Interviewer: A tryptophan sits in a loop at this site, on an F5/8 type C domain-containing protein from stony corals (Scleractinia).

The target: MQSGKIRDNQLTASSHAKHFEAFKARLHGQSCWRSVQNDTGEFLEINFSSQKTYVNGISTQGDPQADNWTQQYYVAYYWGSVWKNLTQAYIEDVKIFQGNWDRTSTIIHPLEQRFYATAVRIYPLKWHGNIALRLELYSC

The starting minibinder: QFIIDSKNYYEFLLEQLLDNVANFDFDDEGPGGYYDQILEAFSNPEVRAEMKEFLSPEDLKKVDALIKQIREKLERARSA

Predicted structure:
Amino acid sequence: MQSGKIRDNQLTASSHAKHFEAFKARLHGQSCWRSVQNDTGEFLEINFSSQKTYVNGISTQGDPQADNWTQQYYVAYYWGSVWKNLTQAYIEDVKIFQGNWDRTSTIIHPLEQRFYATAVRIYPLKWHGNIALRLELYSC
Amino acid sequence: QFIIDSKNYYEFLLEQLLDNVANFDFDDEGPGGYYDQILEAFSNPEVRAEMKEFLSPEDLKKVDALIKQIREKLERARSA
């Protein structure tokens, strides 16, 4: 069950392959977001339309149609008029999340460093096949 | 769609972790892997306090059982 439904135009990306637009990155959907190229620096963005949003969890899935999934990623969030990288709980190093290992598993992370944001970005770092993501964010 | 109702988040989290543990080959996970990250998060006192606010005592017992299961599986995989 979901609250605070995010519209398709609130999902954007650095780029997307044909038919793999950012708005297709909804968890449990029949497609996914794929970037145009397999490069670090590609990202998927969720914009909360200037609404302050608490985030305490993230889940990801791969491409439901082919063997493409994101294996590791990091997270940035927009708060206080700047983009910030999500760090590990006790050090300033960027937290590198272990992600998916297949097409369909839902890989969920409760966050040690919960945050408020008006936008969030997911930056893939390692992948199998092509960069591919389906995504859910959680707020309690 | 991208934000689940907070009343259900921790229940969903528990459900997904139980499923993931049942289907995961722990022999493939090296140090610093997904389940190390789960154990780190669940040991965090702020995360524990939040879980306590939203989960029943019965579900909190399931979380503690899940933590024990994950630790045992990791220990077996790494001592082989």
């Amino acid at each position: 069950m979901q609250s605070g439904k995010i519209r398709d135009n609130q999902l954007t990306a650095s780029s997307h392959a044909k038919h793999f637009e950012a708005f297709k990155a909804r968890l449990h959907g029949q497609s996914c977001w794929r970037s145009v190229q397999n490069d670090t620096g590609e990202f998927l963005e969720i914009n909360f339309s200037s609404q302050k949003t608490y985030v305490n969890g993230i889940s990801t899935q791969g491409d439901p149609q082919a063997d493409n999934w994101t294996q590791q990623y990091y997270v940035a969030y927009y708060w206080g008029s700047v983009w910030k990288n999500l760090t590990q709980a006790y050090i300033e190093d960027v937290k590198i999340f272990q992600g998916n290992w297949d097409r369909t598993s839902t890989i969920i992370h409760p966050l040690e460093q919960r945050f408020y944001a008006t936008a969030v970005r997911i930056y893939p770092l390692k992948w199998h096949g092509n960069i591919a993501l389906r995504l859910e964010l959680y707020s309690c | 769609q991208f934000i689940i109702d907070s009343k259900n988040y921790y229940e969903f989290l528990l459900e997904q972790l139980l499923d993931n543990v049942a289907n995961f080959d722990f022999d493939d996970e090296g140090p610093g892997g997904y389940y190390d990250q789960i154990l780190e998060a669940f040991s965090n006192p702020e995360v524990r306090a939040e879980m306590k606010e939203f989960l029943s005592p019965e579900d909190l017992k399931k979380v503690d059982a899940l933590i024990k299961q994950i630790r045992e599986k990791l220990e077996r995989a790494r001592s082989a």

How do they meet?

Designer: The binder's first two helices cover the target's Ile108 and Pro110, with Trp101 to one side, while its third reaches Arg114. Structures and outcomes are all inferred from computed models, not measured. Each round mutates the best binder so far, called the reference.

Interviewer: Binder Phe42 rests on target Pro110. Will phenylalanine 42 to isoleucine let the binder engage more strongly?

Designer: No, about as strongly, the prediction says. Isoleucine only grazes Pro110, so that contact seems dispensable. The reference stays.

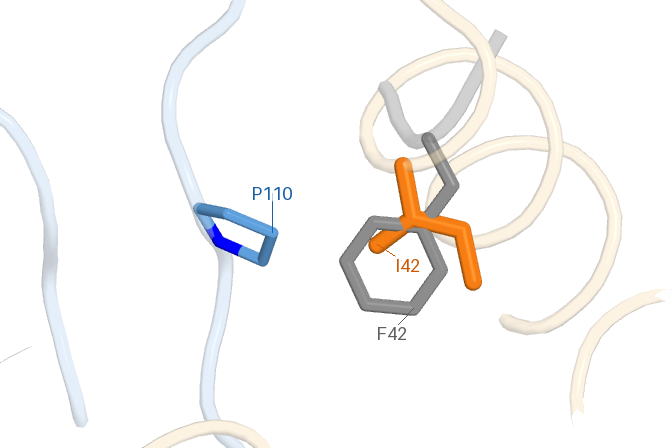
Phenylalanine 42 to isoleucine beside Pro110, with the old side chain gray, the new orange and the target blue. Each close-up shows one of several predicted models, with close polar atoms joined by dashes; the text counts only contacts that most of the models share.

Interviewer: Next come isoleucine 3 to leucine and tyrosine 9 to phenylalanine. Ile3 touches target Phe48, Leu137 and Ser139; Tyr9 touches Asn56, Gly57 and Tyr138, hydrogen-bonding to Asn56's backbone. Does the pair gain affinity?

Designer: Yes, predicted affinity improves, and this becomes the reference. Leu3 only brushes target Gln2. Phe9 loses the hydrogen bond but also reaches target Ile108, Pro110 and Cys140. A ring without a hydroxyl may suit that largely nonpolar patch, though neither mutation is isolated.

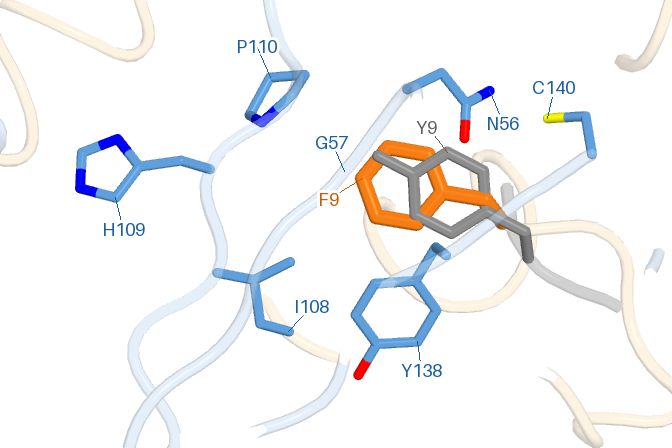
Tyrosine 9 to phenylalanine among target Asn56, Gly57, Ile108, Pro110, Tyr138 and Cys140.

Interviewer: Binder Ile4 skims target Gln2 and Ser3. What is the binding consequence of isoleucine 4 to valine?

Designer: None, as modelled. Valine finds no lasting contact, but there is little to lose. Ile4 stays.

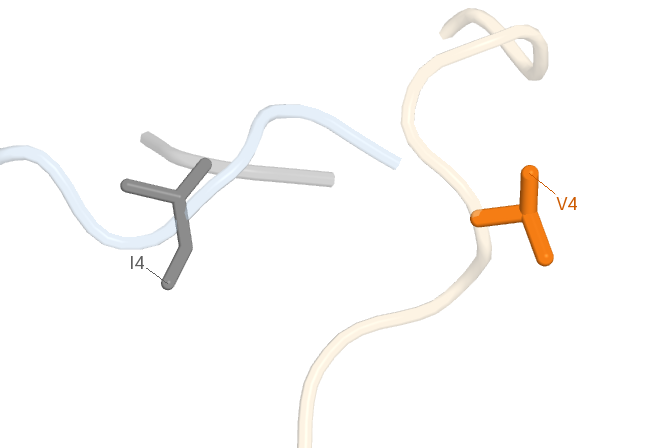
Isoleucine 4 to valine, the old binder overlaid on the new pose, with no target residue near enough to draw.

Interviewer: Pro45, in the binder's third helix, grazes target Tyr90. Will proline 45 to methionine strengthen engagement?

Designer: No, predicted binding is about the same. Methionine makes no stable contact, suggesting a peripheral position. We keep proline.

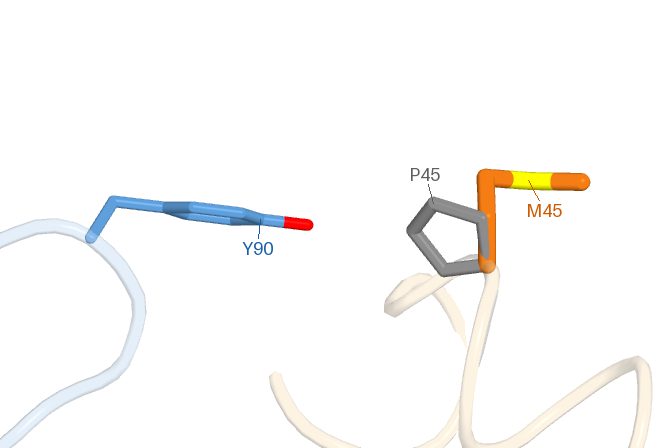
Proline 45 to methionine near target Tyr90.

Interviewer: Binder Phe2 lies against target Phe48 and Leu137. Is phenylalanine 2 to methionine a gain-of-affinity mutation?

Designer: No, computed affinity is unchanged. Met2 trades those contacts for a backbone hydrogen bond to target Glu136, so the ring appears replaceable. The reference stands.

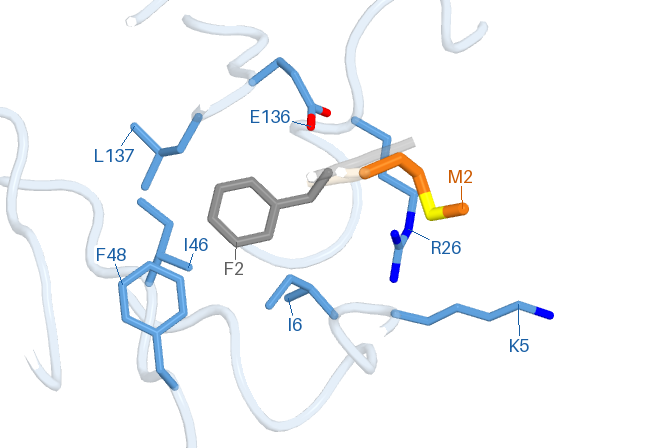
Phenylalanine 2 to methionine, with target Phe48, Glu136 and Leu137.

Interviewer: Binder Glu40 sits against target Glu112, like charge beside like. A verdict on glutamate 40 to lysine?

Designer: Neutral, in the prediction. Lysine forms a salt bridge with Glu112, yet brings no clear benefit, perhaps because water screens the charges. Glu40 remains.

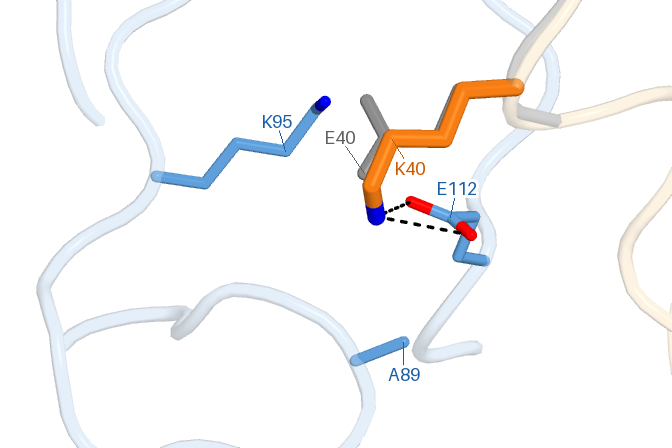
Glutamate 40 to lysine near target Lys95 and Glu112.

Interviewer: Tyr10, in the binder's first helix, leans on target Cys140. Will tyrosine 10 to leucine tighten binding?

Designer: No, predicted binding is far weaker, so Tyr10 stays. Leucine has no lasting target contact, and the binder also loses Asn44's hydrogen bond to target Glu112 and Glu46's salt bridge to target Arg114. Those distant losses suggest the large ring helps position the helices.

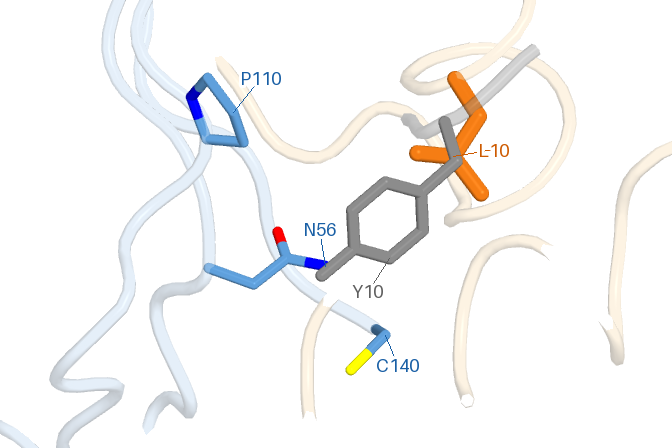
Tyrosine 10 to leucine near target Asn56, Pro110 and Cys140.

Interviewer: Binder Gln37 hydrogen-bonds to the backbone of target Ile96 and Gln98, and touches His109. Does glutamine 37 to valine gain affinity?

Designer: No, it reduces predicted affinity and is dropped. Valine just skims target Lys95 and His109. Short and nonpolar, it cannot replace the amide's hydrogen bonds, which probably explains the loss.

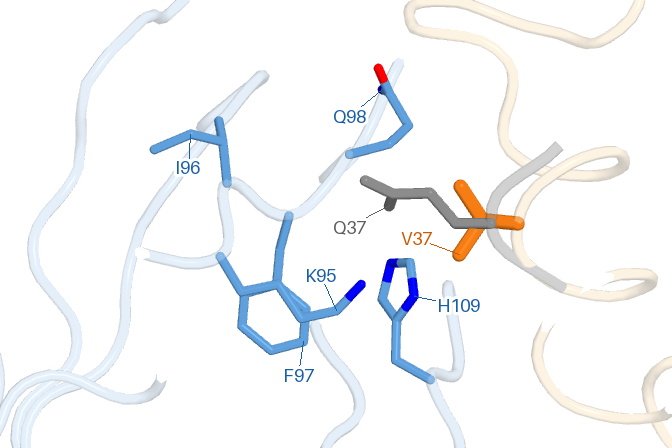
Glutamine 37 to valine beside target Lys95, Ile96, Gln98 and His109.

Interviewer: Binder Asn44 hydrogen-bonds to target Glu112, and Glu46 pairs with target Arg114. Sum up asparagine 44 to serine with glutamate 46 to glutamine.

Designer: A predicted decline, so neither is kept. Ser44 bonds to the backbone of Glu112, and Gln46 to that of target Leu111 and Arg114. These bonds may not repay the lost salt bridge, but either mutation could be responsible.

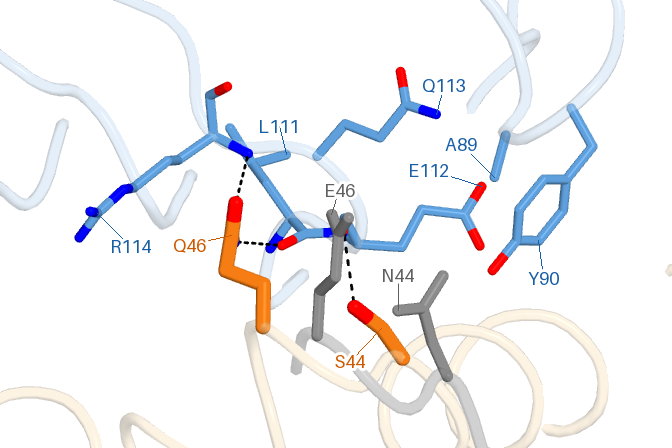
Asparagine 44 to serine and glutamate 46 to glutamine along target Leu111 to Arg114.

Interviewer: Pro31, in the binder's second helix, rests on target Trp101. Will proline 31 to valine make engagement stronger?

Designer: Yes, stronger by prediction, giving a new reference. Valine still meets Trp101, while binder Phe24 gains target Ser105 and Ile107, and binder Tyr34 gains Gln98. Plausibly, a compact side chain without proline's backbone constraint lets its neighbours settle closer.

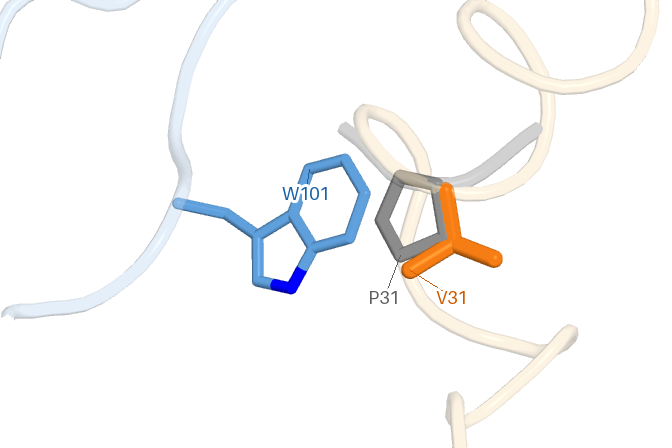
Proline 31 to valine against target Trp101.

Interviewer: Binder Leu13 covers target Ile108 and Pro110, while Ala41 grazes Pro110 and Glu112. Do leucine 13 to phenylalanine and alanine 41 to leucine gain affinity?

Designer: No, modelled affinity falls, and both are discarded. Phe13 keeps the same partners and Leu41 presses closer, but binder Ile38 loses Pro110 and Phe9 loses target Cys140. The combined bulk may crowd this patch.

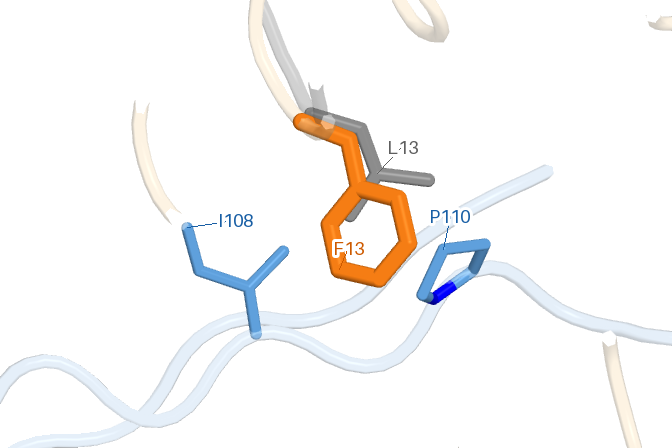
Leucine 13 to phenylalanine over target Ile108 and Pro110.

Interviewer: Binder Gly33 brushes target Gln98; Glu50 hydrogen-bonds to target Tyr54 and pairs with Arg114. A verdict on glycine 33 to valine plus glutamate 50 to tyrosine?

Designer: Unchanged, as computed. Val33 sits against Gln98 and Tyr50 against Arg114, so new packing may offset the lost polar bonds. The reference holds.

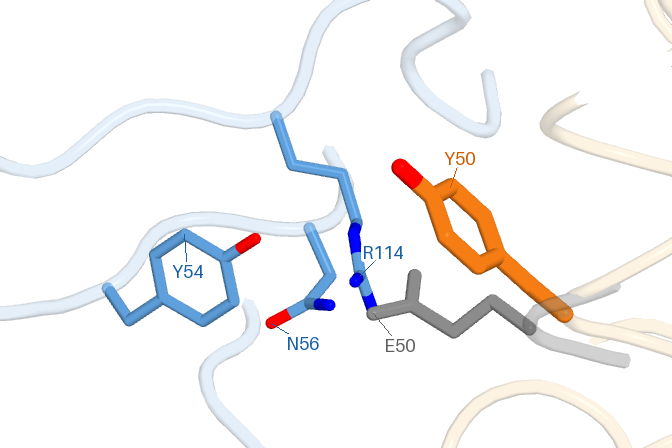
Glutamate 50 to tyrosine near target Tyr54, Asn56 and Arg114.

Interviewer: In this reference, Glu40 pairs with target Lys95 and touches Glu112, while Ala41 skims Pro110 and Glu112. Will glutamate 40 to methionine with alanine 41 to leucine strengthen engagement?

Designer: No, it is expected to weaken, so we keep neither. Met40 loses the salt bridge. Leu41 contacts Pro110 and Glu112, and binder Ile38 again loses Pro110. That repetition suggests crowding at 41, without ruling out the lost charge.

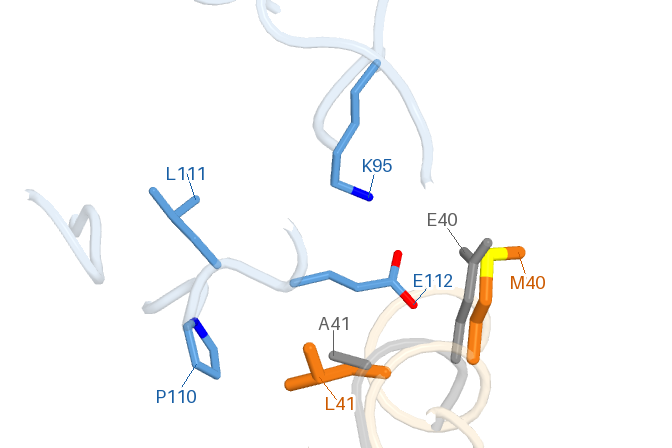
Glutamate 40 to methionine and alanine 41 to leucine near target Lys95, Pro110 and Glu112.

Interviewer: Binder Glu46 bridges to target Arg114, and Val47 touches target Glu112. Are glutamate 46 to valine and valine 47 to alanine together a gain?

Designer: No, predicted affinity drops, and the reference stays. Val46 touches Arg114 without a complementary charge, and Ala47 loses Glu112. Both replacements of Glu46 accompany declines, hinting that its charge matters, although neither comes alone.

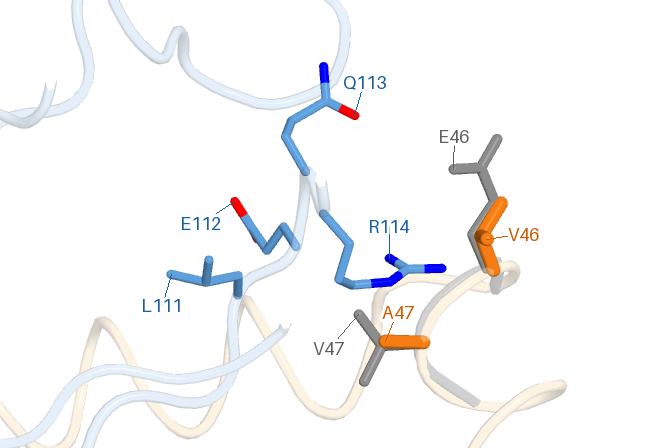
Glutamate 46 to valine and valine 47 to alanine beside target Glu112 and Arg114.

Interviewer: Binder Phe24 spans target Trp101, Ser105 and Ile107; Ala41 lightly meets Pro110 and Glu112. Sum up phenylalanine 24 to glutamine with alanine 41 to histidine.

Designer: A large predicted decline, so both are dropped. Gln24 retains only Trp101. His41 touches Pro110 and hydrogen-bonds to Glu112, but binder Glu40 loses its bridge to target Lys95. Lost aromatic packing, extra bulk at 41, or both could be responsible.

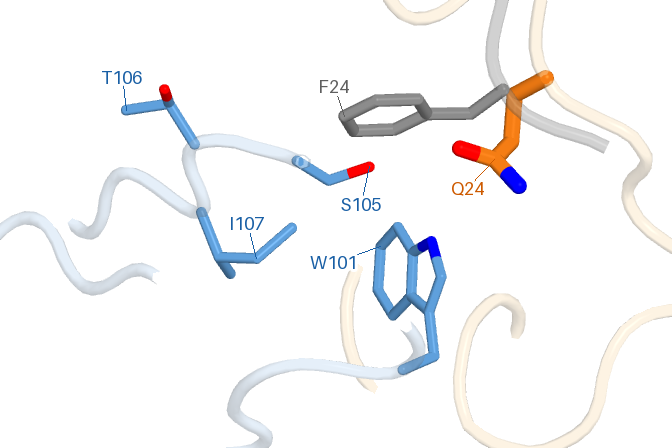
Phenylalanine 24 to glutamine beside target Trp101, Ser105 and Ile107.

Interviewer: Binder Val31 lies against target Trp101. Will valine 31 to methionine let the binder engage more strongly?

Designer: No, less strongly in the model, so valine stays. Methionine still touches Trp101, but binder Phe24 loses target Ser105 and Ile107. Those contacts appear with valine and with neither proline nor methionine, suggesting that position 31 acts through the neighbouring ring.

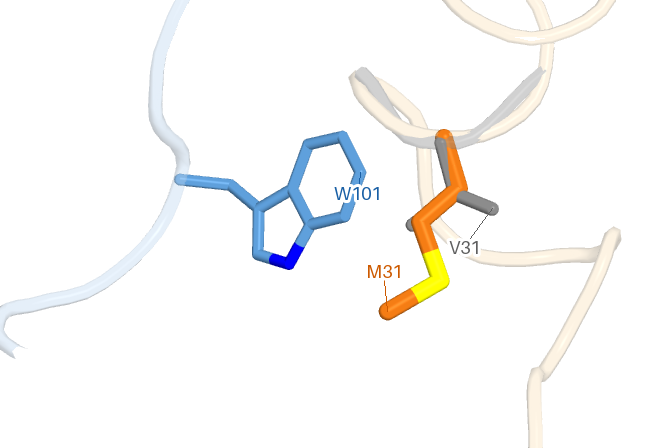
Valine 31 to methionine against target Trp101.

Interviewer: In this reference, Phe2's backbone bonds to target Glu136, and Gly30 skims target Gln98 and Trp101. Do phenylalanine 2 to methionine and glycine 30 to aspartate gain affinity?

Designer: No, predicted affinity holds level, and the reference stands. Met2 grazes target Glu136 and Leu137, while Asp30 lies against Gln98 and Trp101. Added contact evidently need not help.

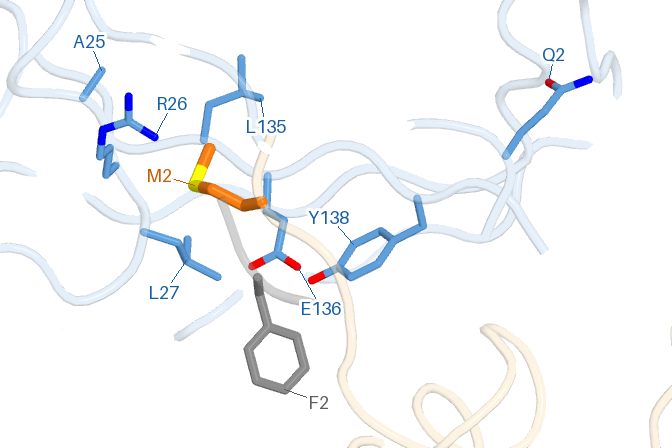
Phenylalanine 2 to methionine near target Arg26, Glu136 and Tyr138.

Interviewer: Which design is best overall?

Designer: The one carrying isoleucine 3 to leucine, tyrosine 9 to phenylalanine and proline 31 to valine. It is predicted to bind far better than the start, with a confidently modelled interface.

Its sequence: QFLIDSKNFYEFLLEQLLDNVANFDFDDEGVGGYYDQILEAFSNPEVRAEMKEFLSPEDLKKVDALIKQIREKLERARSA

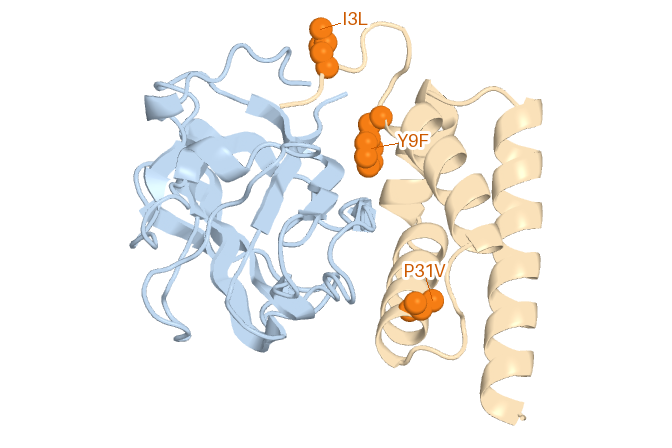
The final complex, target pale blue and binder pale orange, with side chains that differ from the start as orange spheres.

Interviewer: What does this target want from a binder?

Designer: The predictions favor nonpolar cover over target Ile108, Pro110 and Tyr138, supplied by binder Phe9, Phe12, Leu13 and Ile38, with Tyr10 nearby. Around target Trp101, they favor compact Val31 alongside aromatic Phe24 and Tyr34. Binder Gln37 supplies an amide for the target's loop backbone, and an acid at 46 probably suits target Arg114.

They disfavor leucine at binder position 10, valine at 37 and methionine at 31. Bulk at 41 also looks risky, although it only appears alongside other mutations. The replacements tried alone at 2, 4, 40, 42 and 45 leave predicted binding about where it is.